# Mutating a minibinder against a GNAT acetyltransferase

The starting design is an 88-residue minibinder that lays its fourth helix along a GNAT family acetyltransferase from Oscillospiraceae. All structures and binding effects described here are computed, not measured.

Target sequence: MNSGLQIKTVHTDAELELFSPVIRRAFLTVAEEFHLTPETAPTNPAYAGVESLIAMRDRGIQLYGAWHASRPAGFVALEDAGDGLFYLERLAVLPDLRHRGYGTDLIRFAEERARQQGGRSISIGIIYENTILRSWYIQYGFQETGTKSFPHLPFTVGFLKLDLV

Starting binder sequence: MEPSEAERALIRLINEYLPPPEREEAIRILRRFAETAPDAGYIITRFVKAVLRLRDSPRASREDIAELLFRFISNIEAEVEFRRYSSN

Predicted structure:
Amino acid sequence: MNSGLQIKTVHTDAELELFSPVIRRAFLTVAEEFHLTPETAPTNPAYAGVESLIAMRDRGIQLYGAWHASRPAGFVALEDAGDGLFYLERLAVLPDLRHRGYGTDLIRFAEERARQQGGRSISIGIIYENTILRSWYIQYGFQETGTKSFPHLPFTVGFLKLDLV
Amino acid sequence: MEPSEAERALIRLINEYLPPPEREEAIRILRRFAETAPDAGYIITRFVKAVLRLRDSPRASREDIAELLFRFISNIEAEVEFRRYSSN
Repeated sequence: MNSGLQIKTVHTDAELELFSPVIRRAFLTVAEEFHLTPETAPTNPAYAGVESLIAMRDRGIQLYGAWHASRPAGFVALEDAGDGLFYLERLAVLPDLRHRGYGTDLIRFAEERARQQGGRSISIGIIYENTILRSWYIQYGFQETGTKSFPHLPFTVGFLKLDLV
Repeated sequence: MEPSEAERALIRLINEYLPPPEREEAIRILRRFAETAPDAGYIITRFVKAVLRLRDSPRASREDIAELLFRFISNIEAEVEFRRYSSN
């Protein structure tokens, strides 16, 4: 059954209100695992209100919501950085809907959208110590391009890139 | 609070609370973050409001505020570095 493929652009404030909690809930599980708080990781999407999504939309970032039947279930953002470079951001699947291939469906959707727009690569940043997530991206086809630590950041930042050409 | 007001307020906080050798680099990172991150205005505004609430607390030390500033700068530096690194 192909019930996880209702992915479409989200535009309105009302739609963004539906997906802001999806993003927060999805990122909160990772934040709790790595003992993050709003004070130690203030840029983490686990702590973002809908104002973040409104700002992203207003900057022209492509926002995609995923429904499982009528339920908001996942999200991904695709940012065109110019010169064929895209950033993948806010990839989220509700915790109770994980392990059904929805994350793969979302990233495949974003990859195809980037290709259609002449994309040459998609870049992401992750918590490097999240070895399960890191392995999942590598199995999909991303390559690690580096890491960096910062004095007051409680995790290592891992950089990954998917070549589209 | 308007995003440009929030950025200016944060620059004032950096100049007031960070040790002088740290200020110029922190401001450079902040301005790059404000320029490049799509939701920077929201993030900066939220942070400034939190710091101002702490500063108004009778129990807040100067070291408490400086520590929050250092943490924030490291977090936004990571966002700036992701974008710079990815552009190679």

On the binder's helix 4, Asn75 meets the target loop around Pro42, Phe82 rests on the target's strands, and Glu81 and Arg83 form salt bridges. Helix 3 supplies Tyr42 and Arg46, while Pro38 and Asp39 reach the target from the preceding loop. Each trial mutates the template, meaning the best binder so far.

## Trial 1: Asp39 to Gln

Changing Asp39 to Gln brings a large predicted loss. The loop aspartate forms a salt bridge with target Arg90 and a hydrogen bond with target Ser52. Glutamine, longer and neutral, still touches the serine but makes neither bond, which probably explains the drop.

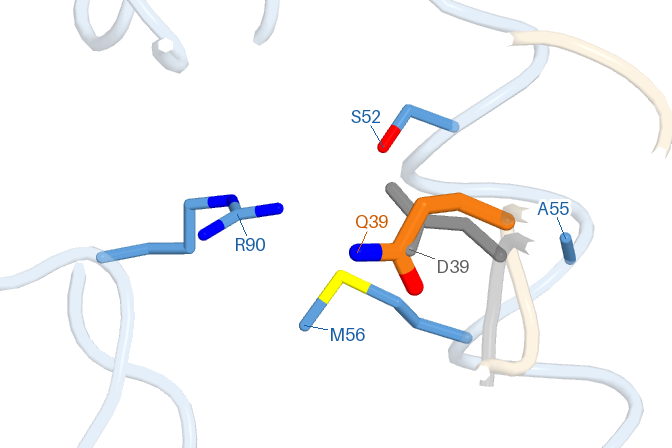
Asp39 to Gln, with the old side chain gray, the new one orange, and target residues, including Ser52 and Arg90, blue. In every panel, a dashed line is a polar contact in that particular model; the text counts only contacts that most of the models share.

## Trial 2: Arg71 to Leu and Tyr85 to Ile

Together, Arg71 to Leu and Tyr85 to Ile on helix 4 give a better predicted binder. Leucine settles against target Thr40 and His152, which arginine only grazed. Isoleucine keeps tyrosine's contact with target Phe159 but gives up target Thr145 and Gly146. Closer packing at position 71 may be responsible, though neither mutation is tested alone. Both enter the template.

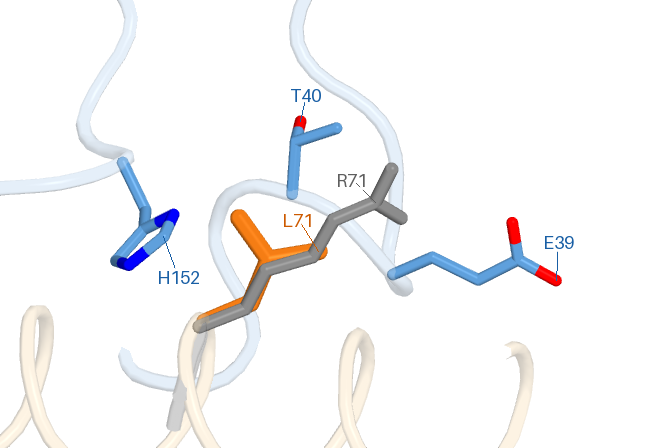
Arg71 to Leu beside target Glu39, Thr40 and His152.

## Trial 3: Tyr42 to Glu and Arg46 to Lys

Computed binding falls sharply with Tyr42 to Glu and Arg46 to Lys on helix 3. Tyrosine lies against target Ala48, Glu51 and Ser52 and hydrogen-bonds to the backbone of Gly49; glutamate reaches only Glu51, another acid. Arginine bonds to the target backbone at Pro42 and Tyr47, lysine only at Tyr47. Either loss could contribute.

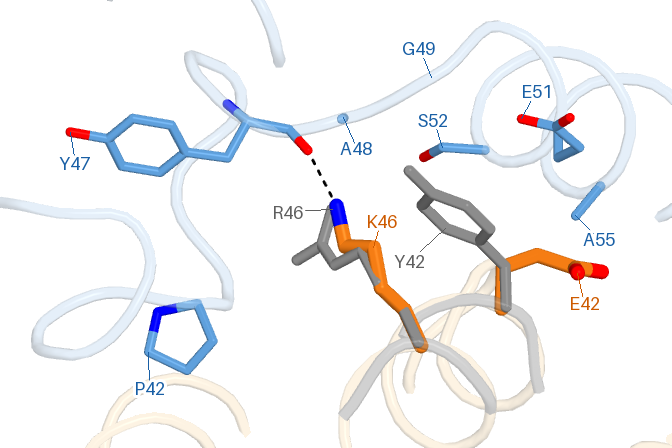
Tyr42 to Glu and Arg46 to Lys near target Pro42, Tyr47, Gly49 and Glu51.

## Trial 4: Phe70 to Leu

Phe70 to Leu leaves predicted binding about level, so the template stays. Both side chains lean from helix 4 onto target His152, suggesting that this contact needs no aromatic ring.

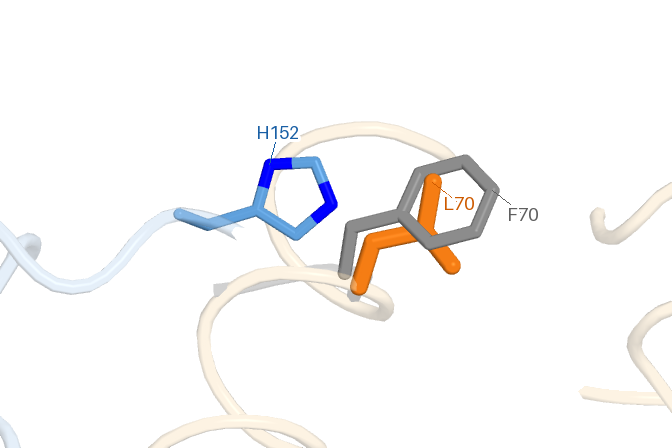
Phe70 to Leu beside target His152.

## Trial 5: Asn75 to Ser

Asn75 to Ser is expected to hurt. Asparagine hydrogen-bonds to the target backbone at Thr40 and fits against Ala41, Pro42 and Leu153. Serine retains only the proline contact and appears too short to span these target loops.

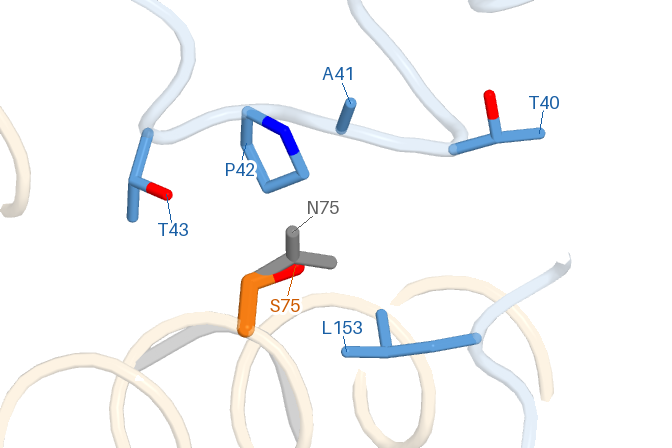
Asn75 to Ser among target Thr40, Ala41, Pro42 and Leu153.

## Trial 6: Pro38 to Ala

The calculation favors Pro38 to Ala, which joins the template. Alanine stays against target Met56 and Arg59 and loses target Ile61, so the contacts do not explain the gain. Removing proline's rigid ring might let the binder loop sit more comfortably.

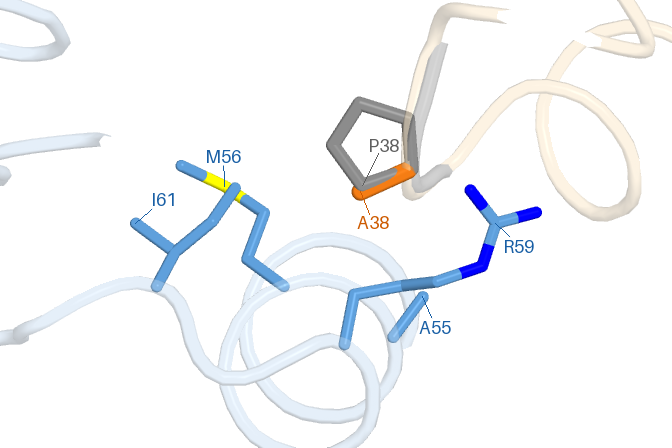
Pro38 to Ala near target Met56, Arg59 and Ile61.

## Trial 7: Tyr42 to Glu and Asn75 to Gln

Combining Tyr42 to Glu with Asn75 to Gln yields a poorer predicted binder. Glutamate sheds most of tyrosine's contacts and puts negative charge beside target Glu51. Glutamine leaves target Pro42, but keeps the hydrogen bond to target Thr40 and adds one to Thr43. Position 42 therefore looks the likelier cause.

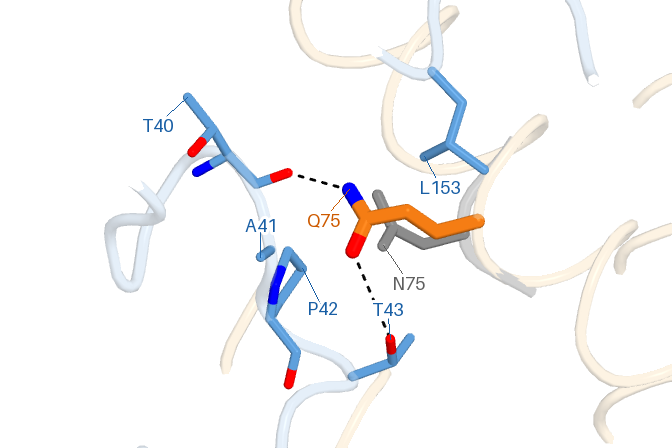
Asn75 to Gln among target Thr40, Pro42, Thr43 and Leu153.

## Trial 8: Glu67 to Lys

The calculation is essentially indifferent to Glu67 to Lys, and it is not kept. Neither residue at this helix 4 position has a lasting contact with the target, which may be why reversing the charge matters so little.

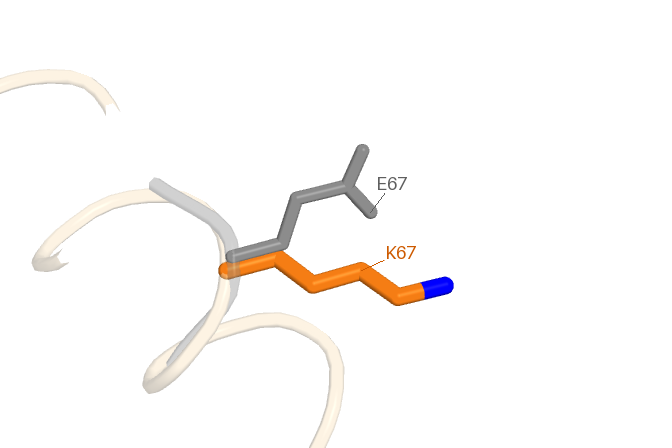
Glu67 to Lys, with no target residue near enough to draw.

## Trial 9: Tyr42 to Glu and Phe72 to Tyr

Tyr42 to Glu paired with Phe72 to Tyr is strongly disfavored by the calculation. Glutamate scarcely reaches target Glu51, and binder Arg46 loses its bond to target Tyr47. On helix 4, the new tyrosine meets target Pro42 as phenylalanine did, so much of the visible damage lies on helix 3.

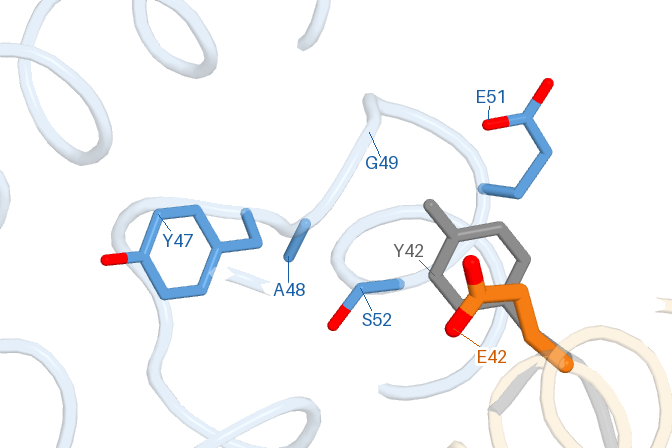
Tyr42 to Glu near target Ala48, Gly49, Glu51 and Ser52.

## Trial 10: Phe72 to Tyr

On its own, Phe72 to Tyr is a predicted loss. The ring still meets target Pro42, but neighboring binder residues lose contact with target Glu39, Ala41 and Leu153, perhaps shifting to accommodate the hydroxyl. The larger drop in trial 9 suggests that Tyr42 to Glu adds its own harm.

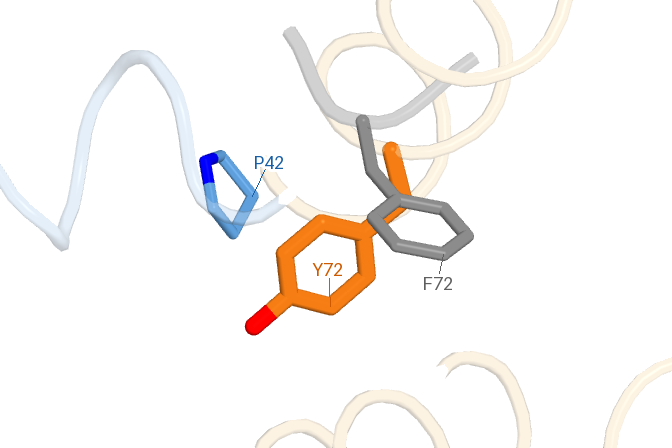
Phe72 to Tyr beside target Pro42.

## Trial 11: Ala38 to Glu and Tyr42 to Gln

With Ala38 to Glu and Tyr42 to Gln, the design is a much poorer predicted binder. It cannot be placed reliably on the target, so its contacts are unknown. Adding charge near target Met56 and removing the tyrosine ring are both plausible causes.

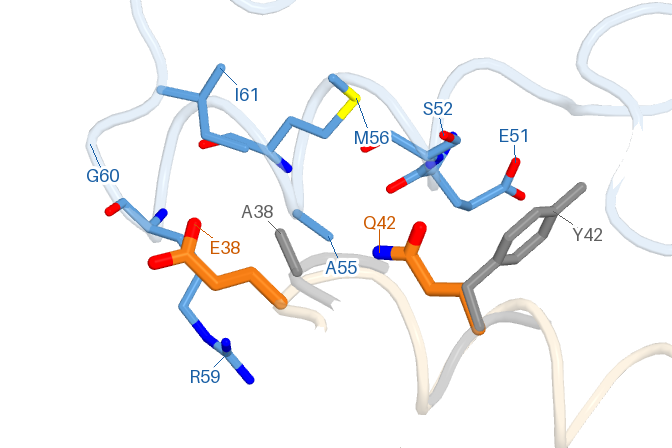
Ala38 to Glu and Tyr42 to Gln, overlaid on the template's pose near target Glu51, Ser52, Met56 and Arg59.

## Trial 12: Phe82 to Ala

Computed binding goes down on changing Phe82 to Ala. The ring covers target Tyr87, Ser123, Ile124, Gly125 and Phe159. Alanine's methyl group reaches only the last of these, probably leaving the patch underfilled.

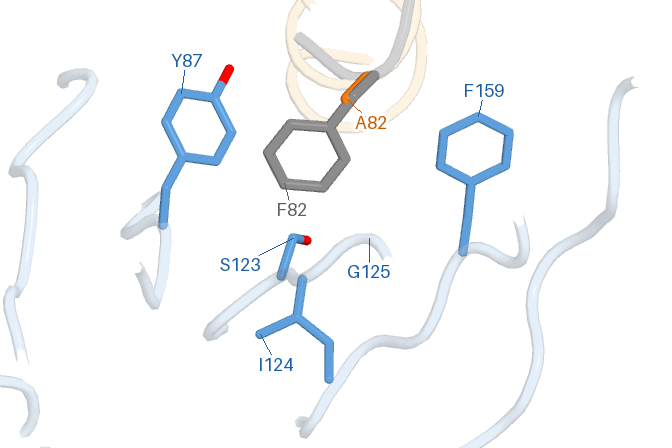
Phe82 to Ala against target Tyr87, Ser123, Ile124, Gly125 and Phe159.

## Trial 13: Asn75 to Gln and Phe82 to Ala

Asn75 to Gln plus Phe82 to Ala is expected to hurt badly. The ring's packing disappears again, and glutamine trades the backbone bond at target Thr40 for a bond to target Thr43. Since alanine alone costs less, glutamine seems harmful here, although its effect may differ in trial 7, where that backbone bond survives.

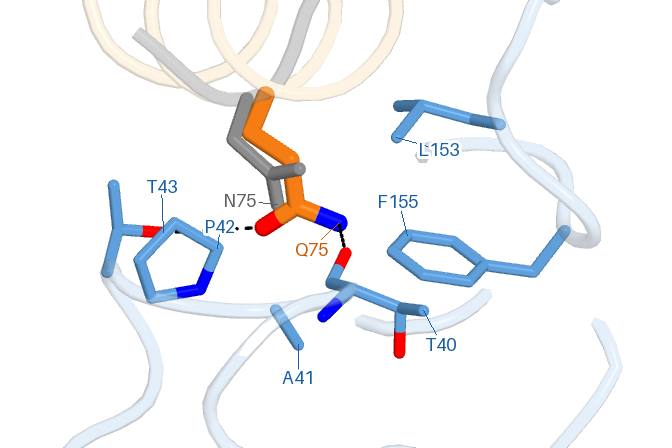
Asn75 to Gln near target Thr40, Pro42, Thr43 and Leu153.

## Trial 14: Leu68 to His

Leu68 to His makes little predicted difference, and the template keeps leucine. This helix 4 residue rests against target Glu39, which histidine merely brushes, so the contact seems dispensable.

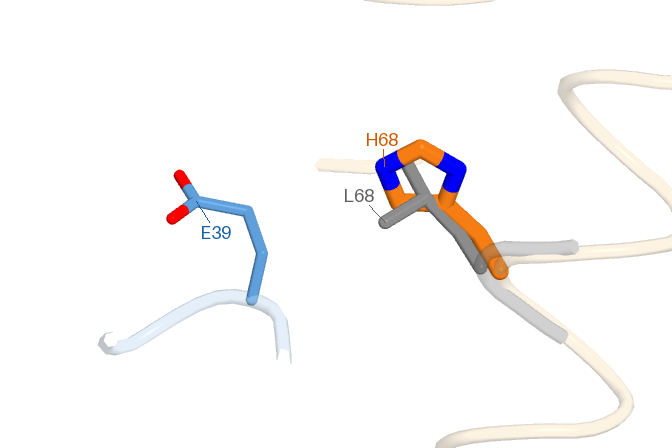
Leu68 to His beside target Glu39.

## Trial 15: Ile43 to Lys

Computed binding holds roughly steady with Ile43 to Lys, which is not carried forward. Lysine extends from helix 3 for fuller contact with target Thr43 but approaches the positive target Arg90. Packing and repulsion may cancel.

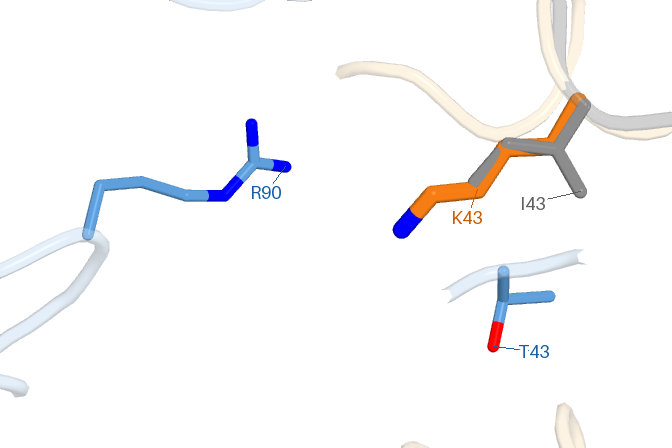
Ile43 to Lys near target Thr43 and Arg90.

## Trial 16: Phe82 to Tyr and Arg83 to Tyr

The calculation disfavors Phe82 to Tyr with Arg83 to Tyr. Position 82 keeps its packing and gains a hydrogen bond to the backbone of target Ser123. At position 83, salt bridges to target Glu79 and Glu89 become hydrogen bonds from a neutral side chain. Lost charge pairing is a likely cause, though the two effects are not separated.

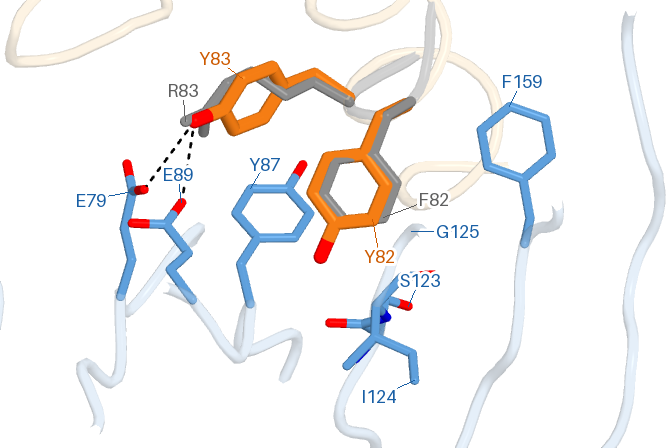
Phe82 to Tyr and Arg83 to Tyr near target Glu79, Tyr87, Glu89 and Ser123.

## Trial 17: Asn75 to Phe and Phe82 to Gln

A large predicted loss follows Asn75 to Phe and Phe82 to Gln. No dependable pose emerges to explain it. Chemically, a bulky ring replaces a hydrogen-bonding amide while an amide replaces a well-packed ring, and either could be costly.

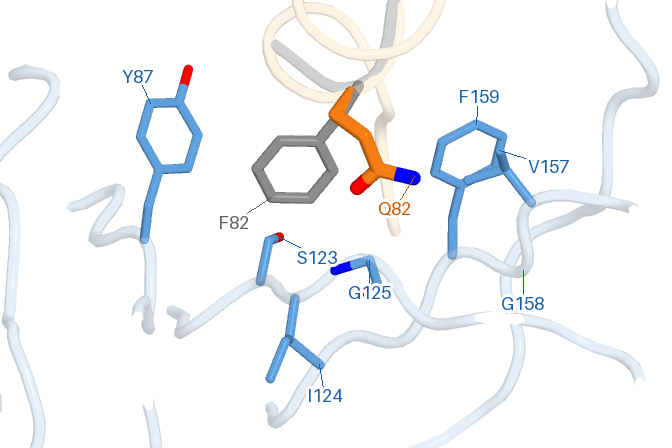
Phe82 to Gln, overlaid on the template's pose near target Tyr87, Ile124 and Phe159.

## Trial 18: Asp39 to Gly

Asp39 to Gly sends computed binding steeply down. Without a side chain, this loop position loses target Ser52 and Arg90, and binder Tyr42 also slips off that serine. Glycine and glutamine both forfeit the salt bridge and hydrogen bond, pointing to a shared cause.

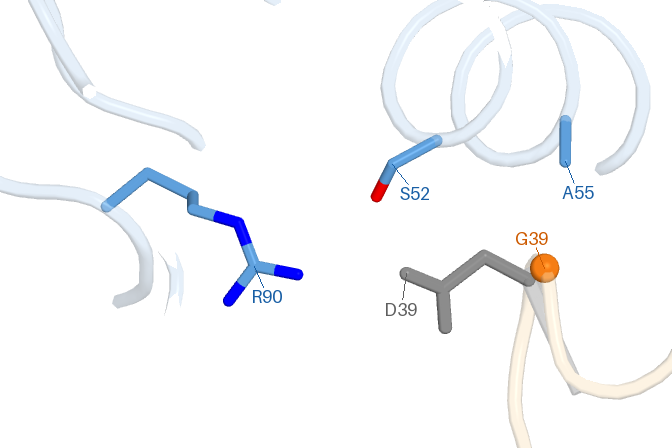
Asp39 to Gly near target Ser52, Ala55 and Arg90.

## The final design

The best design carries Pro38 to Ala, Arg71 to Leu and Tyr85 to Ile. It is a better predicted binder than the start, with a confidently modelled interface.

Final binder sequence: MEPSEAERALIRLINEYLPPPEREEAIRILRRFAETAADAGYIITRFVKAVLRLRDSPRASREDIAELLFLFISNIEAEVEFRRISSN

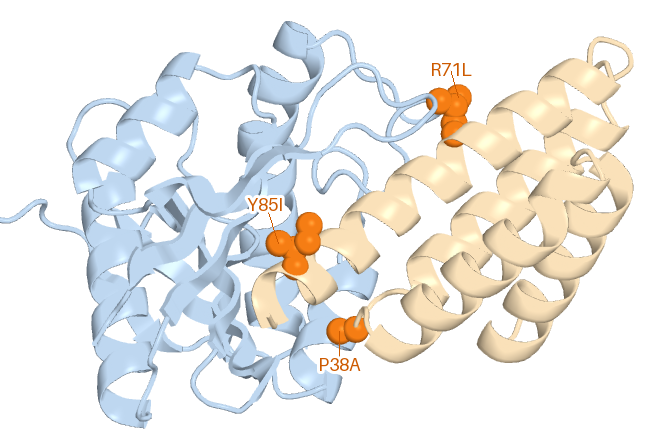
The final complex, with the target pale blue, the binder pale orange and the mutated side chains as orange spheres.

## What this target wants

The predictions favor keeping the binder's polar anchors: Asp39 for target Arg90 and Ser52, and Asn75 for the target backbone at Thr40. They also favor aromatic packing, with Phe82 on the target's strands, Phe72 on target Pro42 and, judging from paired mutations, Tyr42 beside target Glu51. Binder Arg46, bonding to the target backbone, and Arg83, facing two target glutamates, look worth keeping, though neither is tested alone.

The predicted gains come from nonpolar side chains: a small alanine at binder position 38, and leucine at 71 together with isoleucine at 85. Positions 43, 67, 68 and 70 tolerate the substitutions tried, without clear benefit. The calculations argue against removing the acid at 39, placing one at 42, adding a hydroxyl at 72, resizing the side chain at 75 or stripping the ring from 82.